Q: The target is a pyridoxamine 5'-phosphate oxidase N-terminal domain-containing protein from Campylobacterales.

Target sequence: MTQEILDFLDKNVTFLATKGTCGNPRVRPIKSALYKDEKLYFCTSNKKGMYKHMQNFSGVELSAFDGENMWIRIRGEVKFDSNLAIKEAMFEKYPSLERIYQTPQNPDFVVFYLEKVSIKIQDFKGRDEVLTLA

Starting minibinder: GESEEIEEELEDLEDDMSDHFDMVLSLLDEAEEAGNSGDPDEMRRALAQAYQFLQLYFDAARRYRAVKARRQ

Here is the predicted structure of the unmutated complex.
Amino acid sequence: MTQEILDFLDKNVTFLATKGTCGNPRVRPIKSALYKDEKLYFCTSNKKGMYKHMQNFSGVELSAFDGENMWIRIRGEVKFDSNLAIKEAMFEKYPSLERIYQTPQNPDFVVFYLEKVSIKIQDFKGRDEVLTLA
Amino acid sequence: GESEEIEEELEDLEDDMSDHFDMVLSLLDEAEEAGNSGDPDEMRRALAQAYQFLQLYFDAARRYRAVKARRQ
Repeated sequence: MTQEILDFLDKNVTFLATKGTCGNPRVRPIKSALYKDEKLYFCTSNKKGMYKHMQNFSGVELSAFDGENMWIRIRGEVKFDSNLAIKEAMFEKYPSLERIYQTPQNPDFVVFYLEKVSIKIQDFKGRDEVLTLA
Repeated sequence: GESEEIEEELEDLEDDMSDHFDMVLSLLDEAEEAGNSGDPDEMRRALAQAYQFLQLYFDAARRYRAVKARRQ
């Protein structure tokens, strides 16, 4: 994972696509990237539909566009993680989580990371790169 | 049926409200951080985007109330 991609995810809203329980794709905004212990983490609530979707089918894709020139697509397989240290790191990076969940131990609060990550990086100036992560 | 479609739409709208308001809070924190670091262009950008997600939140809330009223 490169610092450029991490900075891109931090600066821009990411849209996460999941397979809905009906089989149709479902998409929503997310802005919770955290790279720690060589894993790309995100967070959500286990009360949201996206949680149910990812439990039923782990394949997801994220997309982000800087509004001008560059966009990325990140494909991977979701793994939920109960690691409290990661949950605490999320709260440290994203102060808004305290207003939403109050504490990293909130049973509604979940973190997940992506496995088998493939990243496409493209722009309008001819950039077309693929990065693969474990 | 119509009753199941209404419940599914209410659940989708609840997710929309939650997702959009989470974005509002996140972007307001980004704006505060940008202001504290002396970056007024970034602060303005984050505030504008937070406001856009707040409008989406209120649109979802209005739709939610309208759909819920159809159940009664």

A: Every structure and outcome here is computed, not measured.

Q: The first trial changes the binder's first helix: M to F at position 23 and E to D at 30. What happens?

A: Predicted affinity falls sharply. M23 lay against target V13, P29, I30 and K31, and E30 formed a salt bridge with K31. Neither replacement keeps steady contact, and the binder shifts. Perhaps the ring is too bulky, or aspartate too short.

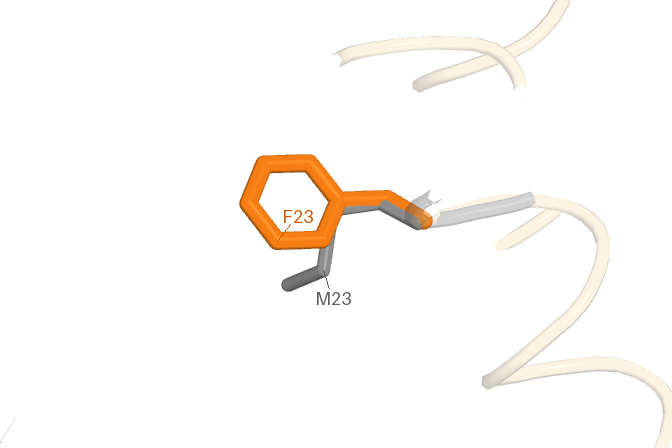
M to F at position 23, old binder overlaid on the new pose; close-ups show old side chains gray, new ones orange and target residues blue, though none is near enough here. Dashes in these pictures mark polar contacts in a single prediction; a bond that most other predictions lack is treated as absent in the text.

Q: What about D to W at position 15, S to D at 26 and Q to N at 49?

A: This ranks far lower, with no reliable placement. D15 had hydrogen-bonded to the target's G49 backbone, where tryptophan may not fit; the other two only grazed the target.

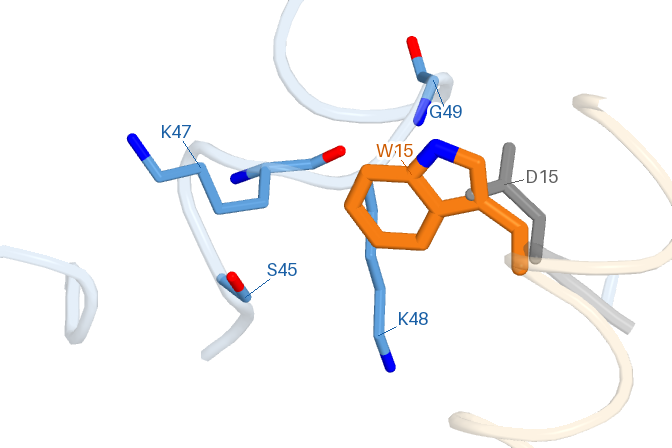
D to W at position 15, overlaid on the earlier pose, with target S45, K47, K48 and G49.

Q: D to E at position 12, S to N at 18 and F to Y at 53?

A: The variant comes out far behind in the prediction. E12 preserves the salt bridge to target R26, but the binder moves, and Y53, on its second helix, loses target V13 and P29. A hydroxyl may suit that nonpolar patch poorly.

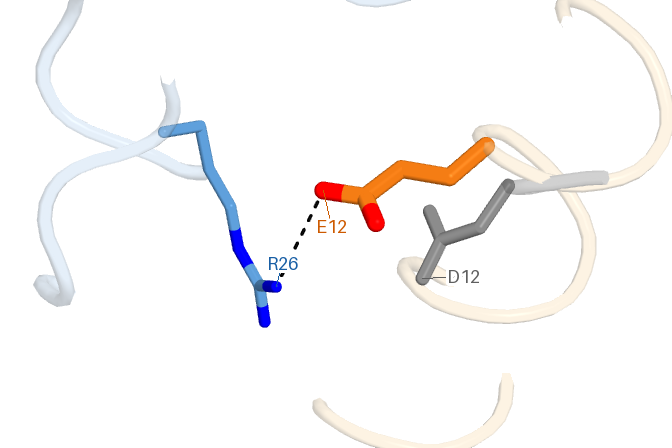
D to E at position 12, with target R26.

Q: S to Y at position 18, S to H at 26 and D to L at 29?

A: Predicted binding is much weaker. Y18 only brushes the target, while H26 gains its K31 and Y94. L29 touches target P95 and S96 but cannot replace aspartate's hydrogen bond to the S96 backbone or salt bridge to R99, a plausible cost.

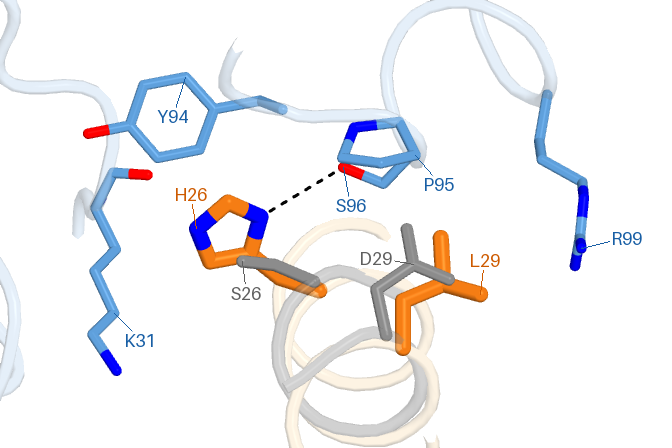
D to L at position 29 and S to H at 26, with target K31, Y94, S96 and R99.

Q: D to E at position 15 and R to D at 45?

A: It ranks lower. E15 retains the bond to target G49, and second-helix position 45 loses only a glancing touch on target K11. The contacts leave the drop unexplained.

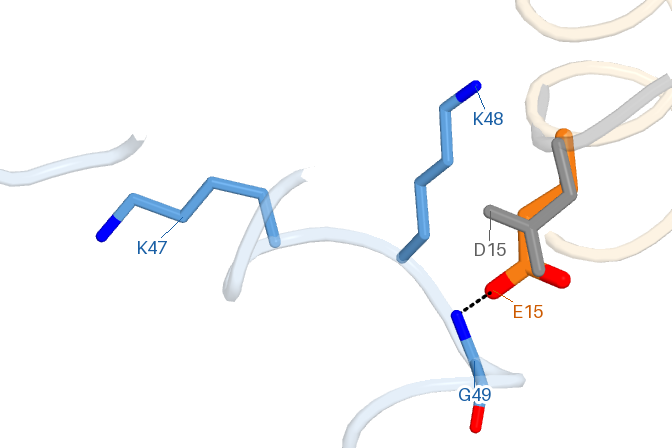
D to E at position 15, with target K47, K48 and G49.

Q: D to E at position 22 and M to I at 23?

A: This pair is predicted to bind more tightly and becomes the incumbent. E22 still pairs with target K48 and rests on I100. I23 holds target V13 and P29, fewer partners than methionine had, while binder D15 gains packing on K48. Branched isoleucine may fit more snugly, but neither substitution is tested alone.

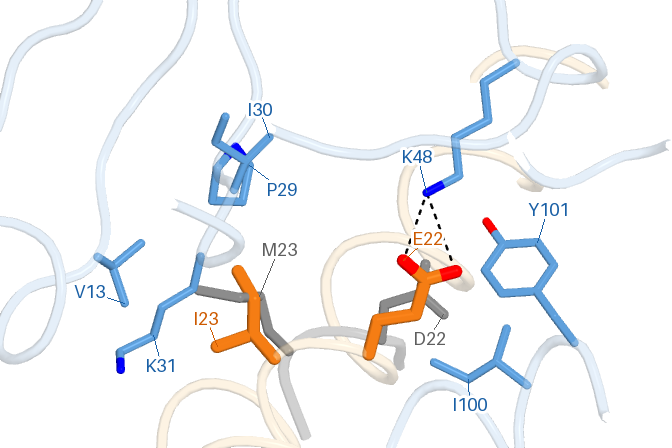
M to I at position 23 and D to E at 22, with target V13, P29, K48 and I100.

Q: L to A at position 27 and D to N at 29?

A: The ranking hardly moves, so the incumbent stays. L27 only skimmed target K31. N29 trades the bonds to target S96 and R99 for contact with P95, while binder Q49 gains a hydrogen bond to K31, possibly compensating.

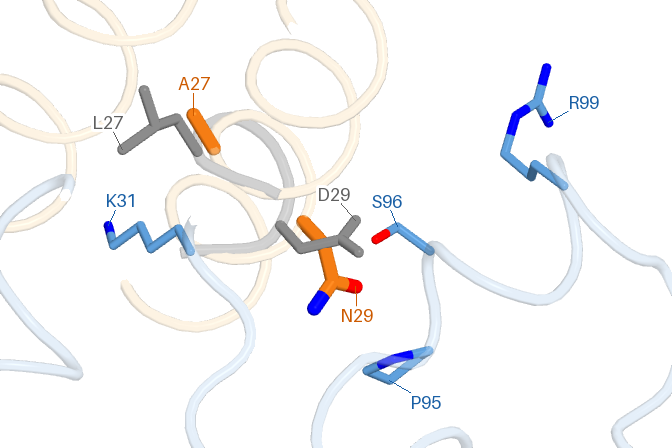
D to N at position 29 and L to A at 27, with target K31, P95, S96 and R99.

Q: S to A at position 18 and E to Y at 22?

A: Predicted affinity falls. Position 18 remains marginal. Y22 reaches the target's K31 backbone and L97 but gives up the K48 salt bridge, and binder L25 slips off target I100. The losses apparently outweigh the gains.

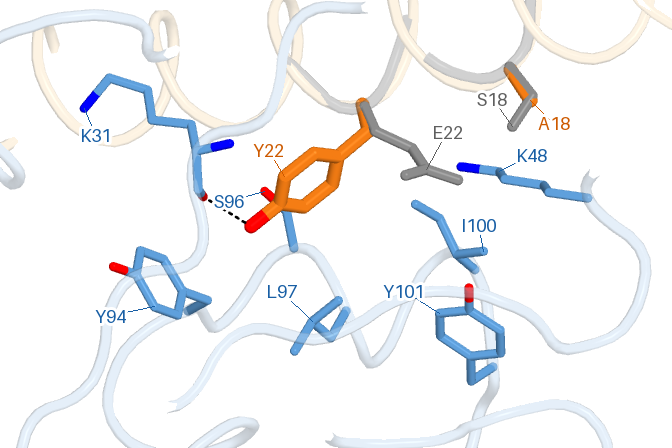
E to Y at position 22 and S to A at 18, with target K31, K48, L97 and I100.

Q: H to Y at position 20, S to V at 26 and L to F at 27?

A: These come out ahead in the prediction and all carry forward. Y20 sits on target P29, as histidine did. Two glancing contacts become real packing: V26 against target K31 and Y94, F27 against V13 and K31. Together they probably bury more nonpolar surface, including the lysine's hydrocarbon stem.

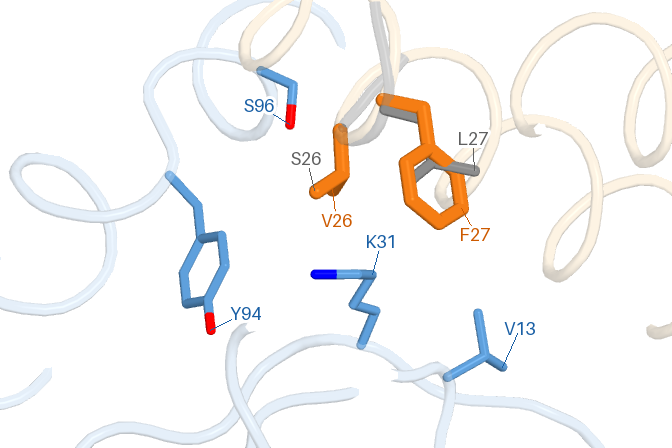
S to V at position 26 and L to F at 27, with target V13, K31 and Y94.

Q: E to F at position 22, I to Q at 23 and L to Y at 25?

A: The design ranks far lower and finds no dependable pose. I23 had covered target V13, P29 and I30, and L25 lay on S96 and I100. Polar glutamine and bulky tyrosine may disrupt both patches, while phenylalanine cannot pair with target K48.

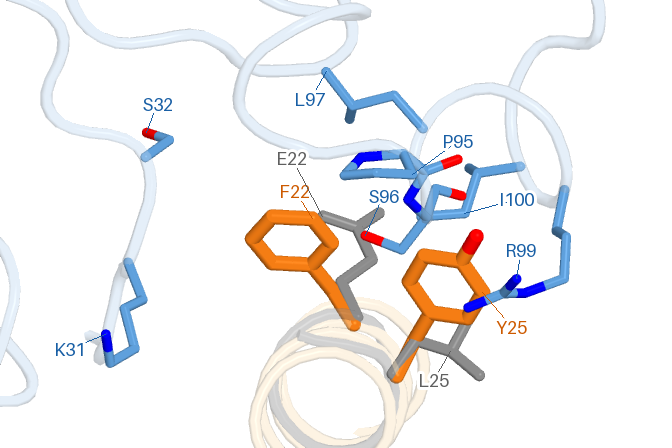
E to F at position 22 and L to Y at 25, overlaid on the earlier pose, with target S96, L97 and I100.

Q: E to G at position 11 and R to A at 62?

A: The prediction is essentially unchanged. These positions, one on each helix, make no lasting target contact before or after.

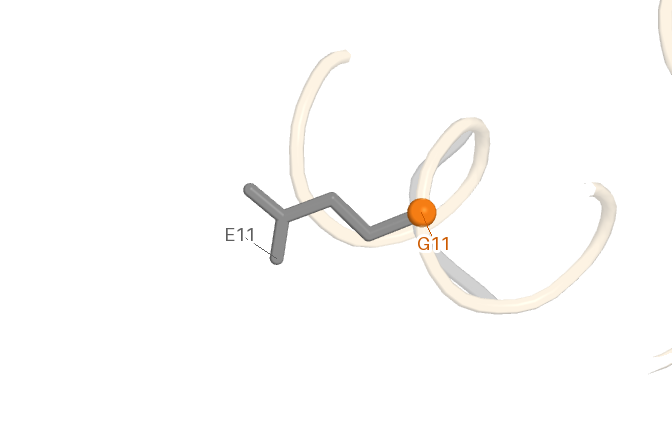
E to G at position 11, with no target residue near enough to draw.

Q: E to F at position 22 and Y to R at 51?

A: It ranks level with the incumbent, which stays. Position 51 makes no steady contact. F22 loses the salt bridge to target K48 but nestles among Y94, S96, L97 and I100, suggesting that packing can stand in for charge here.

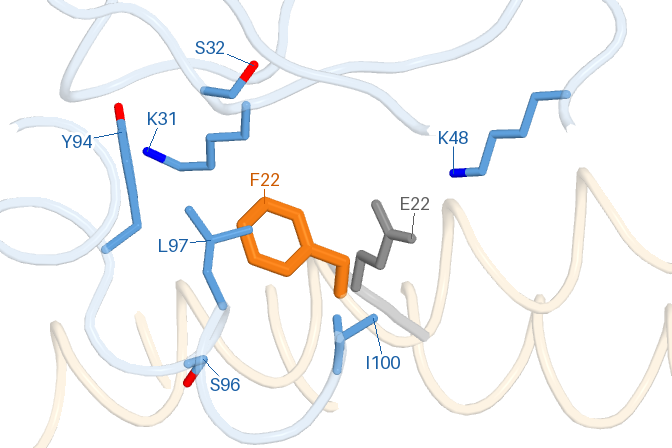
E to F at position 22, with target K48, Y94, L97 and I100.

Q: S to Y at position 18 and Y to K at 20?

A: The pair is predicted to bind more weakly. Y18 merely grazes target K48, and K20 loses target P29. Rings stack well on proline, which flexible lysine probably cannot match.

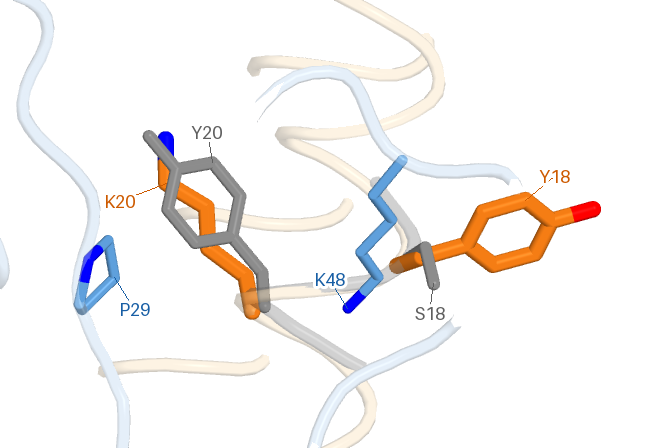
S to Y at position 18 and Y to K at 20, with target P29 and K48.

Q: D to K at position 15 and R to D at 45?

A: Predicted affinity falls steeply. K15 loses the bond to target G49 and brings positive charge near K48, which may repel it. D45 makes no steady contact. The binder shifts, breaking its D12 salt bridge to target R26.

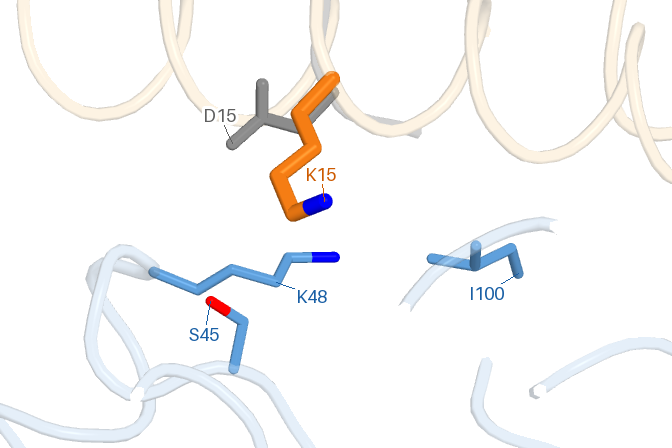
D to K at position 15, old binder overlaid on the new pose, with target S45, K48 and I100.

Q: E to H at position 22, L to V at 25 and F to V at 53?

A: This ranks lower. H22 exchanges the salt bridge to target K48 for a hydrogen bond to the K31 backbone. The valines seem too short: V25 misses target I100, and V53 misses V13 and P29.

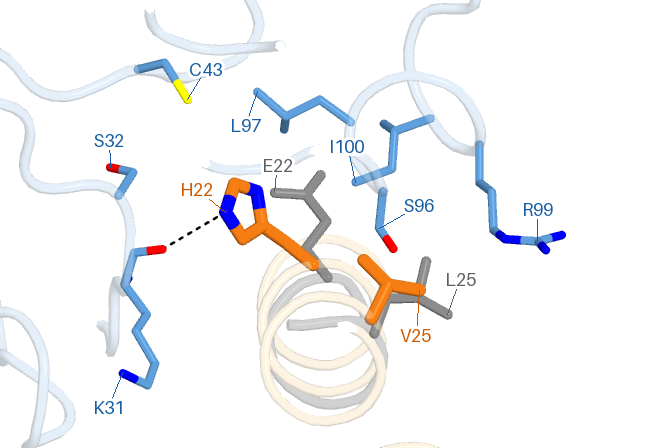
E to H at position 22 and L to V at 25, with target K31, S96 and I100.

Q: S to A at position 18, I to M at 23 and F to L at 27?

A: Predicted binding holds about steady, and none is kept. A18 stays peripheral. M23 adds target K31 to isoleucine's contacts, while L27 keeps K31 but loses V13, so the changes may offset.

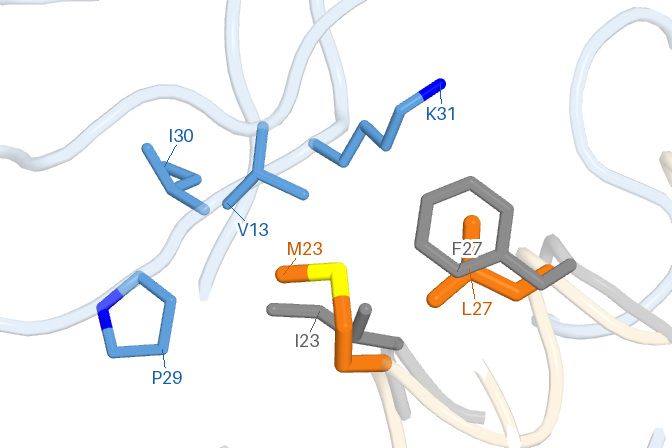
I to M at position 23 and F to L at 27, with target V13, P29, I30 and K31.

Q: E to I at position 22, L to V at 25 and D to L at 29?

A: It comes out well behind in the prediction. The salt bridges to target K48 and R99 go, as does the S96 backbone bond, and V25 loses I100. I22 still touches target I100 and L29 meets P95 and S96, apparently too little compensation.

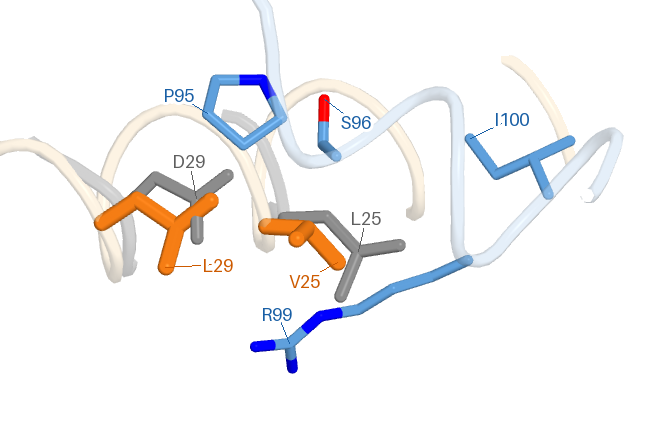
D to L at position 29 and L to V at 25, with target P95, S96, R99 and I100.

Q: S to A at position 18 and N to K at 36?

A: The ranking is about the same. Either residue at 18 only brushes target K48, and position 36, further along the first helix, has no steady partner.

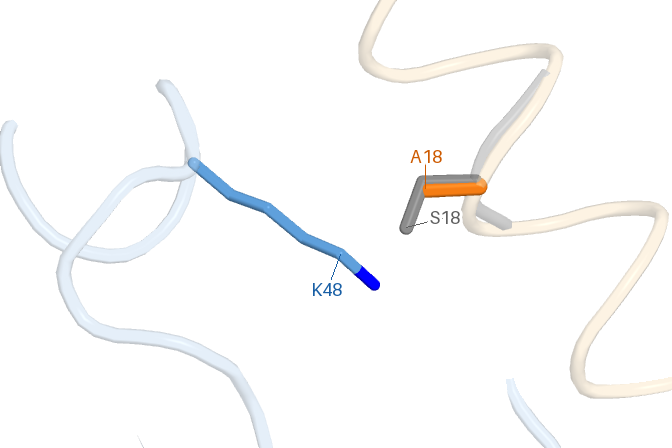
S to A at position 18, with target K48.

Q: L to I at position 25, D to E at 29 and F to M at 53?

A: Predicted affinity falls. I25 adds packing on target R99, but E29 loses the salt bridge to it, despite keeping the S96 backbone bond. M53 holds target P29 and loses V13. Either loss could matter.

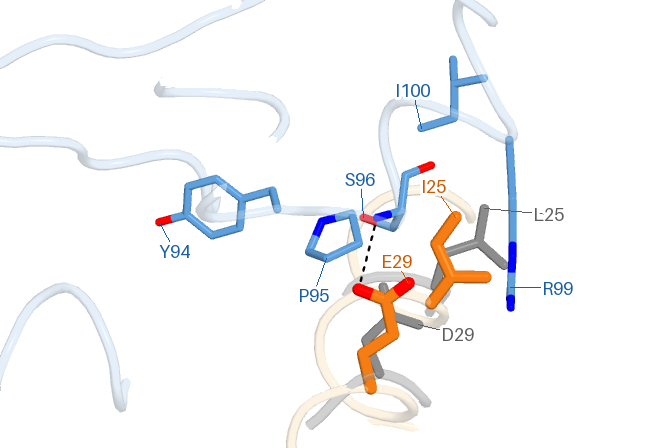
D to E at position 29 and L to I at 25, with target P95, S96, R99 and I100.

Q: Which design ranks highest overall?

A: The incumbent from trial nine, carrying Y20, E22, I23, V26 and F27.

Final sequence: GESEEIEEELEDLEDDMSDYFEIVLVFLDEAEEAGNSGDPDEMRRALAQAYQFLQLYFDAARRYRAVKARRQ

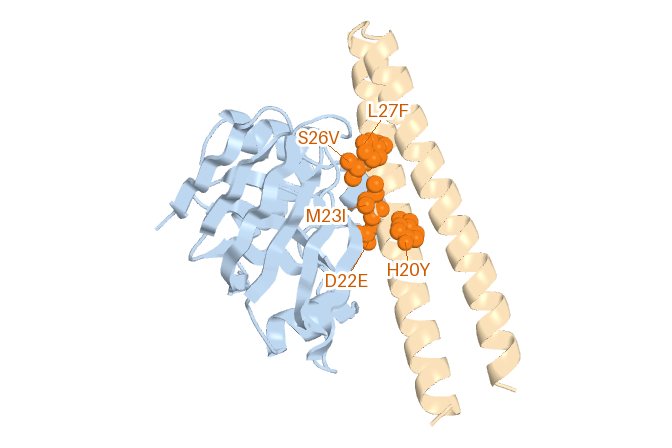
The final complex, target pale blue and binder pale orange, with side chains changed from the start as orange spheres.

Q: What does this target want from a binder?

A: The predictions favor a nonpolar center bordered by acids, mostly on one helix. Binder Y20, I23, V26, F27 and F53 cover target V13, strand residues P29 and I30, and loop residues K31 and Y94. That suggests a ring at 20, isoleucine or methionine at 23, a compact hydrophobe at 26, a larger one at 27 and phenylalanine at 53. Binder L25 reaches S96 and I100 on a target helix.

Around these, binder D12 pairs with target R26, D19 and E22 with K48, D29 with R99, and E30 with K31, while D15 bonds to the G49 backbone. Phenylalanine at 22 and asparagine at 29 appear tolerable.

The predictions disfavor designs with lysine at 15 or 20, tryptophan at 15, phenylalanine or glutamine at 23, valine at 25, leucine at 29, or any tested replacement of F53. These substitutions all came with others, so individual blame remains an inference.